Fitting a nanobody to a VapC toxin

How does a binder grip a surface that mixes greasy side chains, charges and exposed backbone? Hydrophobic groups favor burial, but polar groups give up water at a cost unless they find a partner. That is the problem at this site, a patch of helices and loops on a VapC family toxin from a type II toxin-antitoxin system of a Chloroflexia bacterium.

The target sequence: MRTLLDTCVISEMKRSDANPLVRAAVAQRGQDNLFVSAISLGEIQIGISLLPAGRRRMELERWFPDVVKGYADHILPIDLDTALIWGNLSARPQFRGRHRLSVDLLIAATALNHGMSVMTRNTKDFADTGVMLIDPWQGID

The starting nanobody: QVQLQESGGGLVQPGGSLRLSCAASGSNSYMQNAGWYRQPPGKQREWVATINIYGKTFYADSVKGRFAISRDNAKNTVYLQMNDLKPEDTAVYYCNAFIDLRESWGQGTQVTVSS

All structures and effects here come from computation, and none from experiment. Numbering runs sequentially along each chain, without an antibody scheme. Each round mutates the nanobody and is compared with the parent sequence, the best design up to then.

What happens with isoleucine in place of Asn33 and tyrosine in place of Phe58? The variant ranks far lower, with no reliable placement on the target. Asn33 in CDR1 had hydrogen-bonded to the backbone of target Gly115, which isoleucine's side chain cannot do, and Phe58 in CDR2 had rested against target Asn113 and His114.

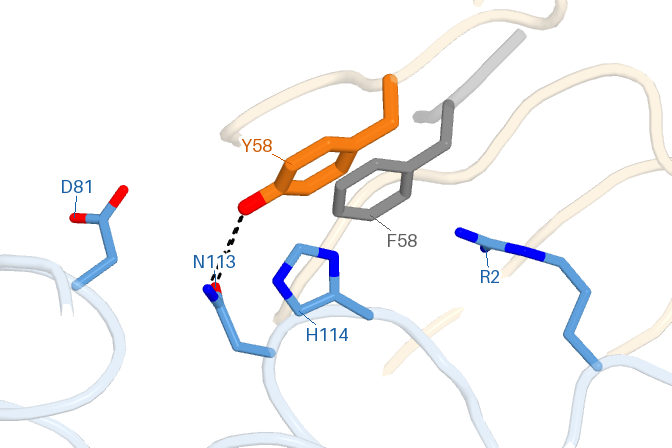
Tyrosine in place of Phe58 near target Asn113 and His114, with the old side chain gray, the new one orange and target residues blue. In every panel, a dashed line is a polar contact in that particular model; a bond that most other predictions lack is treated as absent in the text.

What about tyrosine in place of Asn96 and tryptophan in place of Phe98? Predicted binding is much weaker, and the docking is uncertain. Both CDR3 positions touch target Met1 in the parent, and Phe98 also reaches Met132. Two larger side chains may crowd these methionines.

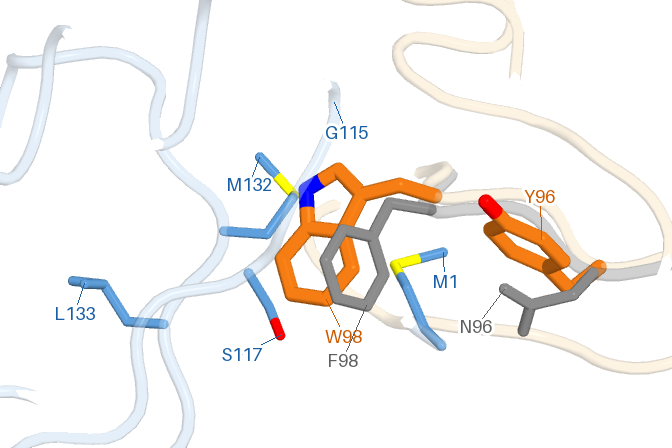
Tyr96 and Trp98, overlaid on the parent's pose, near target Met1 and Met132.

How does proline in place of Asn33 fare, with threonine in place of Ile53? It comes out far behind in the prediction, without a settled arrangement. Ile53 only grazes target Leu112, while proline removes the amide facing target Gly115 and constrains the backbone.

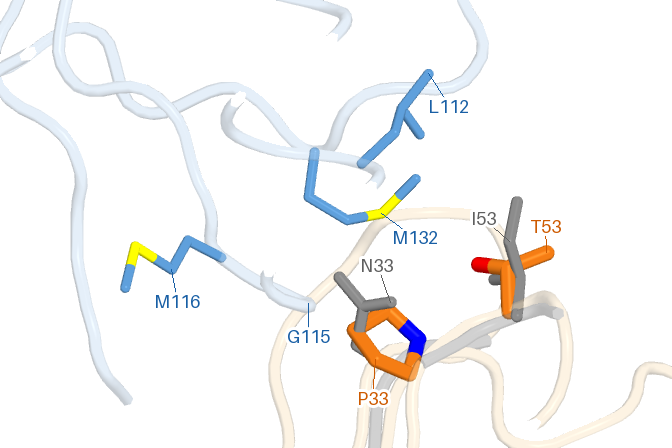
Pro33 and Thr53, overlaid on the parent's pose, near target Leu112 and Gly115.

Can CDR3 take alanine in place of Leu101 and tyrosine in place of Glu103? The predicted effect is strongly negative, leaving no dependable complex. Leu101 has no lasting contact, but Glu103 forms a salt bridge with target Arg29 and hydrogen-bonds to the Met1 backbone. Losing that charge is a plausible cause.

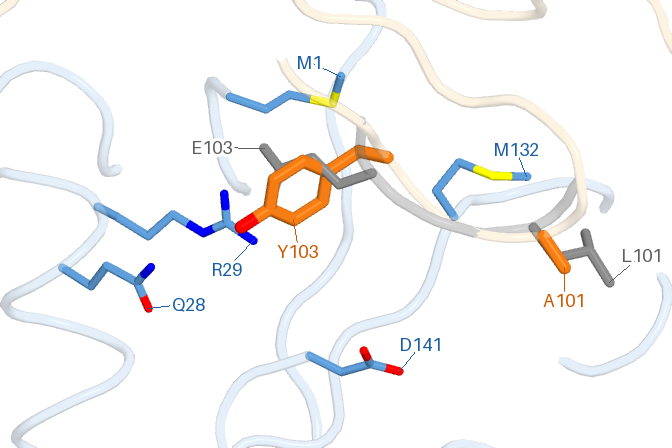
Ala101 and Tyr103, overlaid on the parent's pose, near target Met1 and Arg29.

What of tyrosine in place of Phe58 with isoleucine in place of Leu101? The pair ranks much lower and cannot be placed with confidence. Both variants with Tyr58 thus fall, so its hydroxyl may fit poorly near target Asn113 and His114, though it is never tested alone.

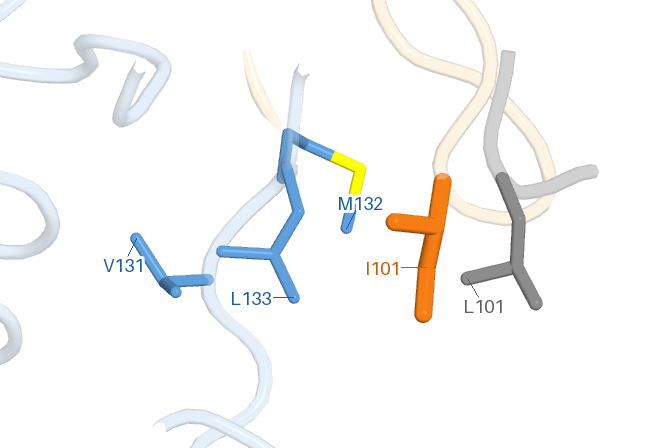
Isoleucine in place of Leu101, overlaid on the parent's pose, near target Val131 and Met132.

Suppose we put valine in place of Gln32 and threonine in place of Lys56? Predicted binding is far weaker, with no clear docking. Gln32 has no regular partner, whereas Lys56 in CDR2 pairs with target Asp81 and hydrogen-bonds to Asn113. Short, neutral threonine cannot replace that salt bridge.

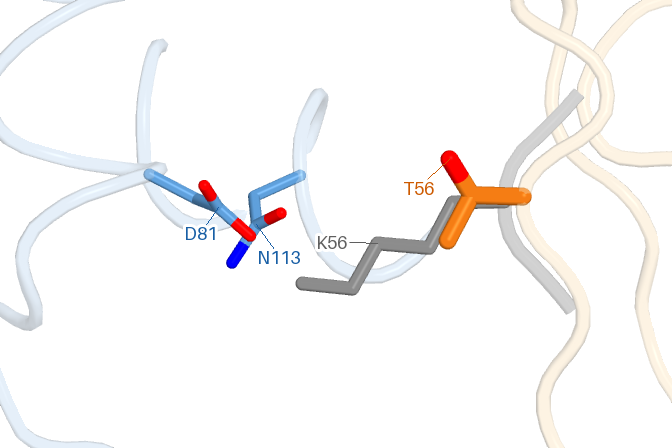
Thr56, overlaid on the parent's pose, near target Asp81 and Asn113.

What follows from leucine in place of Phe98 and glycine in place of Glu103? The design falls far behind in the prediction, its position unresolved. Leucine offers the target's methionines a smaller hydrophobic group, and glycine leaves nothing to pair with target Arg29.

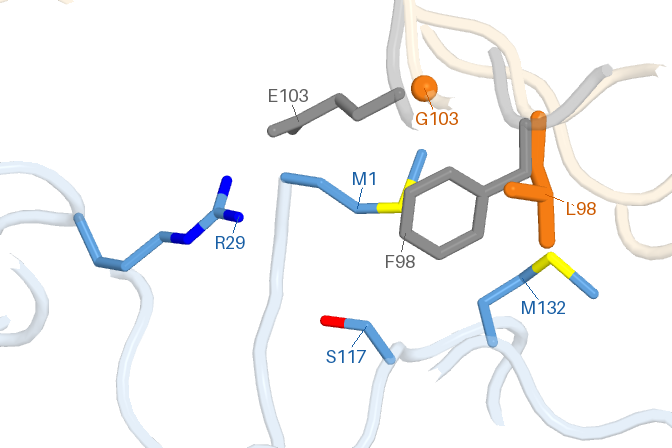
Leu98 and Gly103, overlaid on the parent's pose, near target Met1, Arg29 and Met132.

And threonine in place of Gln32, with phenylalanine in place of Tyr54? The predicted effect is sharply negative, and no reliable model emerges. Tyr54 in CDR2 lies against target Ile85 and Leu112. Phenylalanine keeps the ring, so the known contacts do not explain the drop.

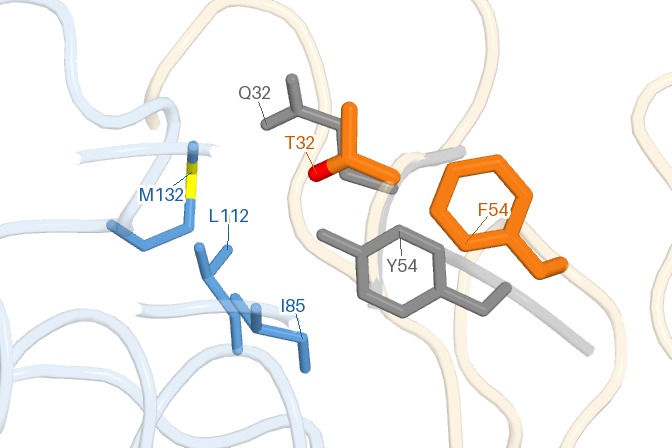
Thr32 and Phe54, overlaid on the parent's pose, near target Ile85, Leu112 and Met132.

How about serine in place of Asn33 and valine in place of Thr50? This ranks far lower, with an uncertain orientation. Both original residues touch target Gly115. Since glycine leaves its backbone exposed, changing two polar neighbors together may upset the fit.

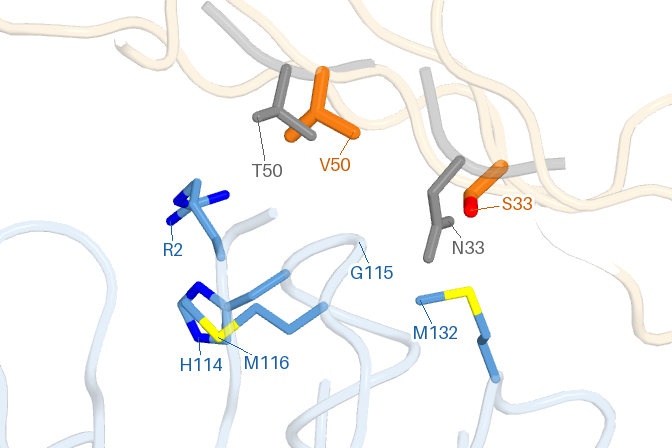
Ser33 and Val50 near target His114, Gly115 and Met116.

What do glutamine in place of Lys56 and methionine in place of Phe98 bring? Predicted binding is much weaker, and the placement is doubtful. Methionine stays hydrophobic beside target Met1 and Met132, but glutamine has no charge to offer target Asp81.

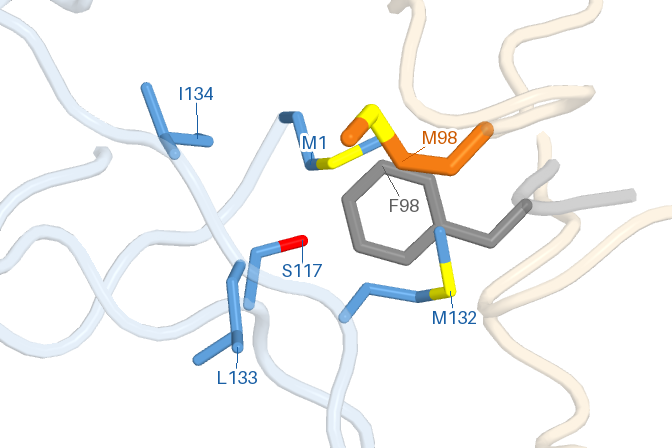
Methionine in place of Phe98 near target Met1 and Met132.

What happens with isoleucine in place of Ser29 and aspartate in place of Phe98? The variant ranks higher and becomes the parent sequence. Position 29 makes no lasting contact either way. Asp98 still touches target Met132 but leaves Met1, and the nanobody's Gln32 gains a hydrogen bond to the backbone of target Gly130. The loops may settle differently, but neither mutation can claim the gain alone.

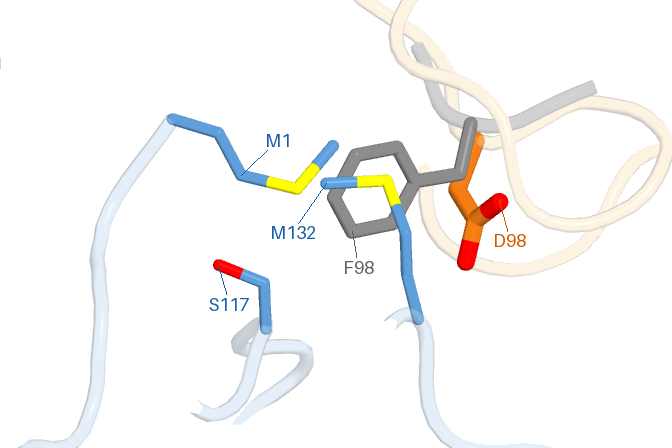
Aspartate in place of Phe98 near target Met1, Ser117 and Met132.

What about isoleucine in place of Met31 and alanine in place of Asn96? The predicted effect is positive, and both are carried forward. Position 31 stays clear of the target, while Ala96 keeps the contact with target Met1, perhaps suiting it better than an amide does. Elsewhere, Asn33 regains a hydrogen bond to target Gly115 that had lapsed, and Glu103 loses a contact with target Met132.

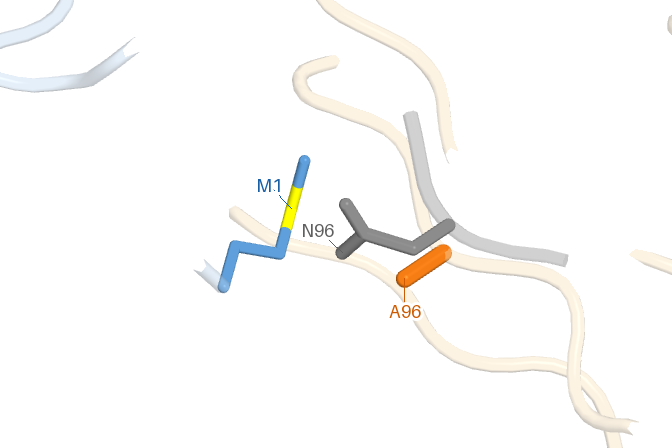
Alanine in place of Asn96 beside target Met1.

How does threonine in place of Asn52 fare, with asparagine in place of Ala96? It comes out far behind in the prediction. Asn52 in CDR2 hydrogen-bonds to the backbone of target Leu112 and Asn113, which the shorter threonine merely brushes. Asn33 and Thr50 also lose interactions with target Gly115. Asn96 still touches target Met1, but this reversal may share the blame.

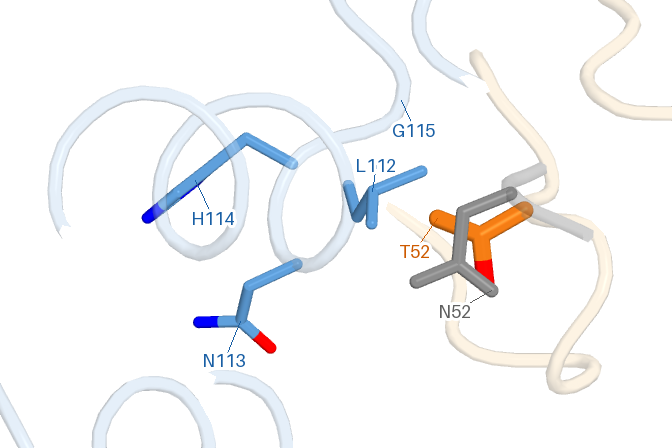
Threonine in place of Asn52 beside target Leu112 through Gly115.

What of alanine in place of Asn33 and asparagine in place of Leu101? The ranking is essentially unchanged, and the parent stays. Ala33 still sits against target Gly115 without the hydrogen bonds to Gly115 and Met116, so those appear dispensable here. Position 101 only skims the target either way.

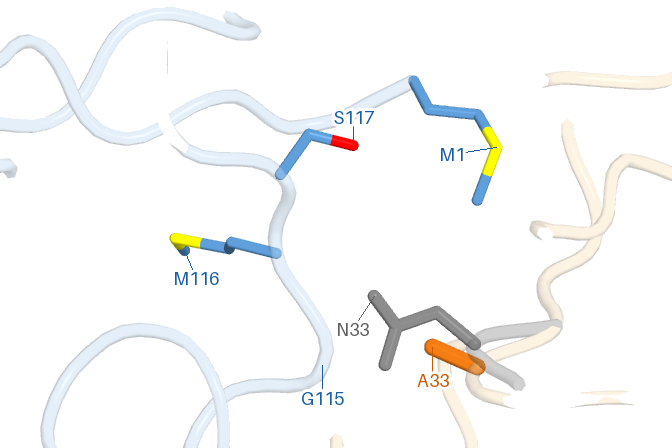
Alanine in place of Asn33 near target Gly115 and Met116.

And alanine in place of Asn33 with glycine in place of Gln32? Predicted binding is stronger, giving a new parent sequence. Ala33 stays against target Gly115, and Leu101 now meets target Gly130, formerly Gln32's partner. Both mutations give up hydrogen bonds, and contacts with target Leu112 and Met1 thin out. Smaller CDR1 side chains may permit a better fit, but the contacts alone do not explain the gain.

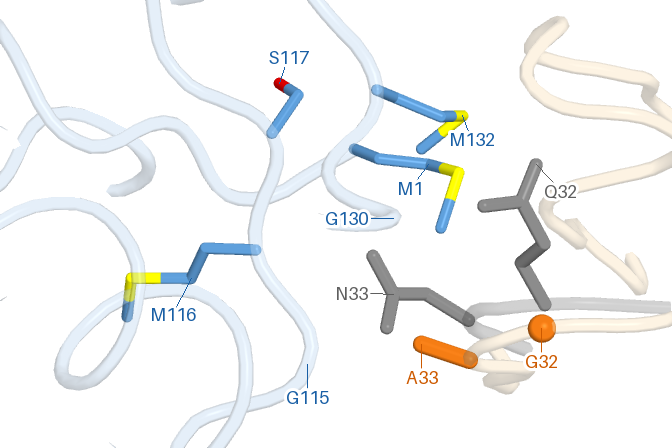
Gly32 and Ala33 near target Gly115, Gly130 and Met132.

What comes of leucine in place of Tyr54 and tryptophan in place of Glu103? The design ranks far lower, and the nanobody docks differently. Leu54 touches target Asp81 and Leu84 as well as Ile85. Trp103 lies against target Asp128 and Gly130, away from Arg29, suggesting that the salt bridge helped set the orientation.

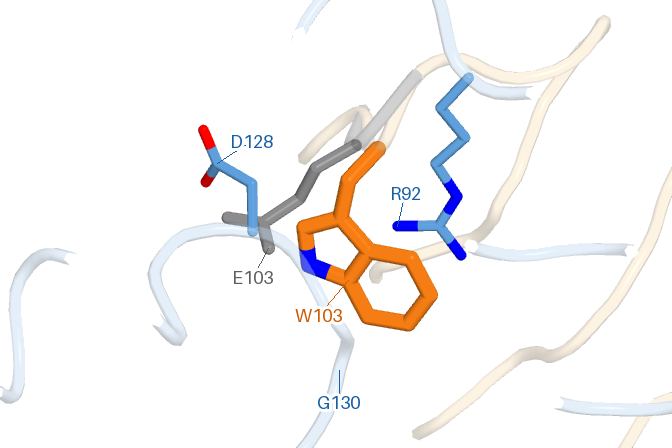
Tryptophan in place of Glu103, with the parent overlaid on the new pose, near target Arg92, Asp128 and Gly130.

How about serine in place of Ala33 and isoleucine in place of Glu103? The predicted effect is heavily negative, with no trustworthy docking. Serine adds a hydroxyl beside target Gly115. Isoleucine could suit the target's methionines, but cannot pair with its Arg29.

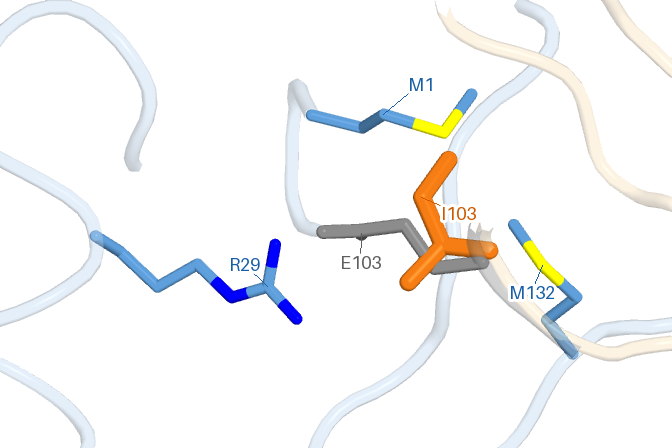
Ile103, overlaid on the parent's pose, near target Met1, Arg29 and Met132.

What happens with isoleucine in place of Tyr54 and threonine in place of Asp98? Predicted binding is far weaker, and the geometry is unresolved. The ring against target Ile85 and the carboxylate beside target Met132 both give way to branched side chains, and either change could be responsible.

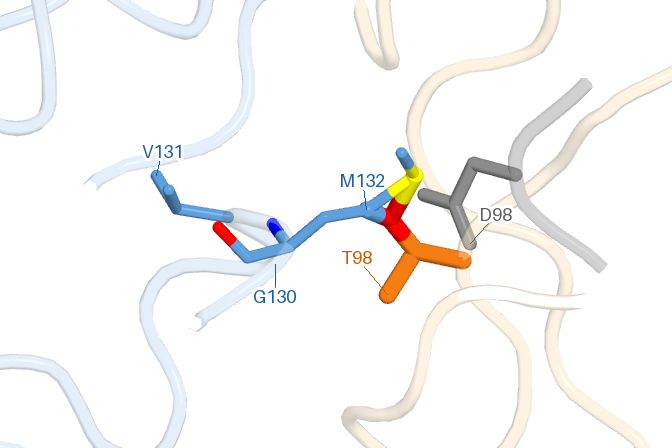
Threonine in place of Asp98 near target Gly130, Val131 and Met132.

The best design therefore carries Ile29, Ile31, Gly32, Ala33, Ala96 and Asp98. It ranks far higher than the start, with a confidently predicted interface.

Its sequence: QVQLQESGGGLVQPGGSLRLSCAASGSNIYIGAAGWYRQPPGKQREWVATINIYGKTFYADSVKGRFAISRDNAKNTVYLQMNDLKPEDTAVYYCAADIDLRESWGQGTQVTVSS

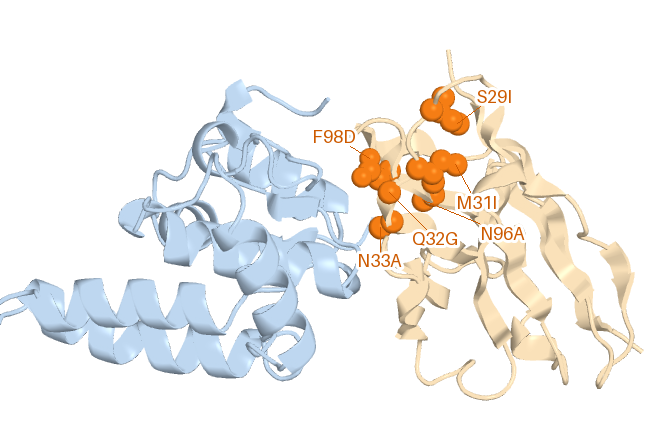
The final complex, with the target pale blue, the nanobody pale orange and the changed side chains as orange spheres.

So what does this target want? Every mutation came paired, so these preferences are inferences. The predictions favor two charged anchors, Lys56 for target Asp81 and Glu103 for target Arg29, since every variant replacing either falls far behind. In CDR2 they favor Asn52 bonding to the backbone of target Asn113, Tyr54 on target Ile85, and Phe58 against target Asn113 and His114. Framework residues Tyr37, Trp47 and Trp105, none of them varied, hold target Met1 and Arg2.

Elsewhere the predictions favor compact side chains: glycine at 32, Ala33 alongside Thr50 at target Gly115, Ala96 at target Met1, and Asp98 at target Met132, with Leu101 reaching target Gly130. Small size is not enough, since variants with Ser33 or Thr98 rank far lower. The predictions argue against removing the anchoring charges, enlarging positions 96 and 98 together, and assuming that swaps between phenylalanine and tyrosine are harmless.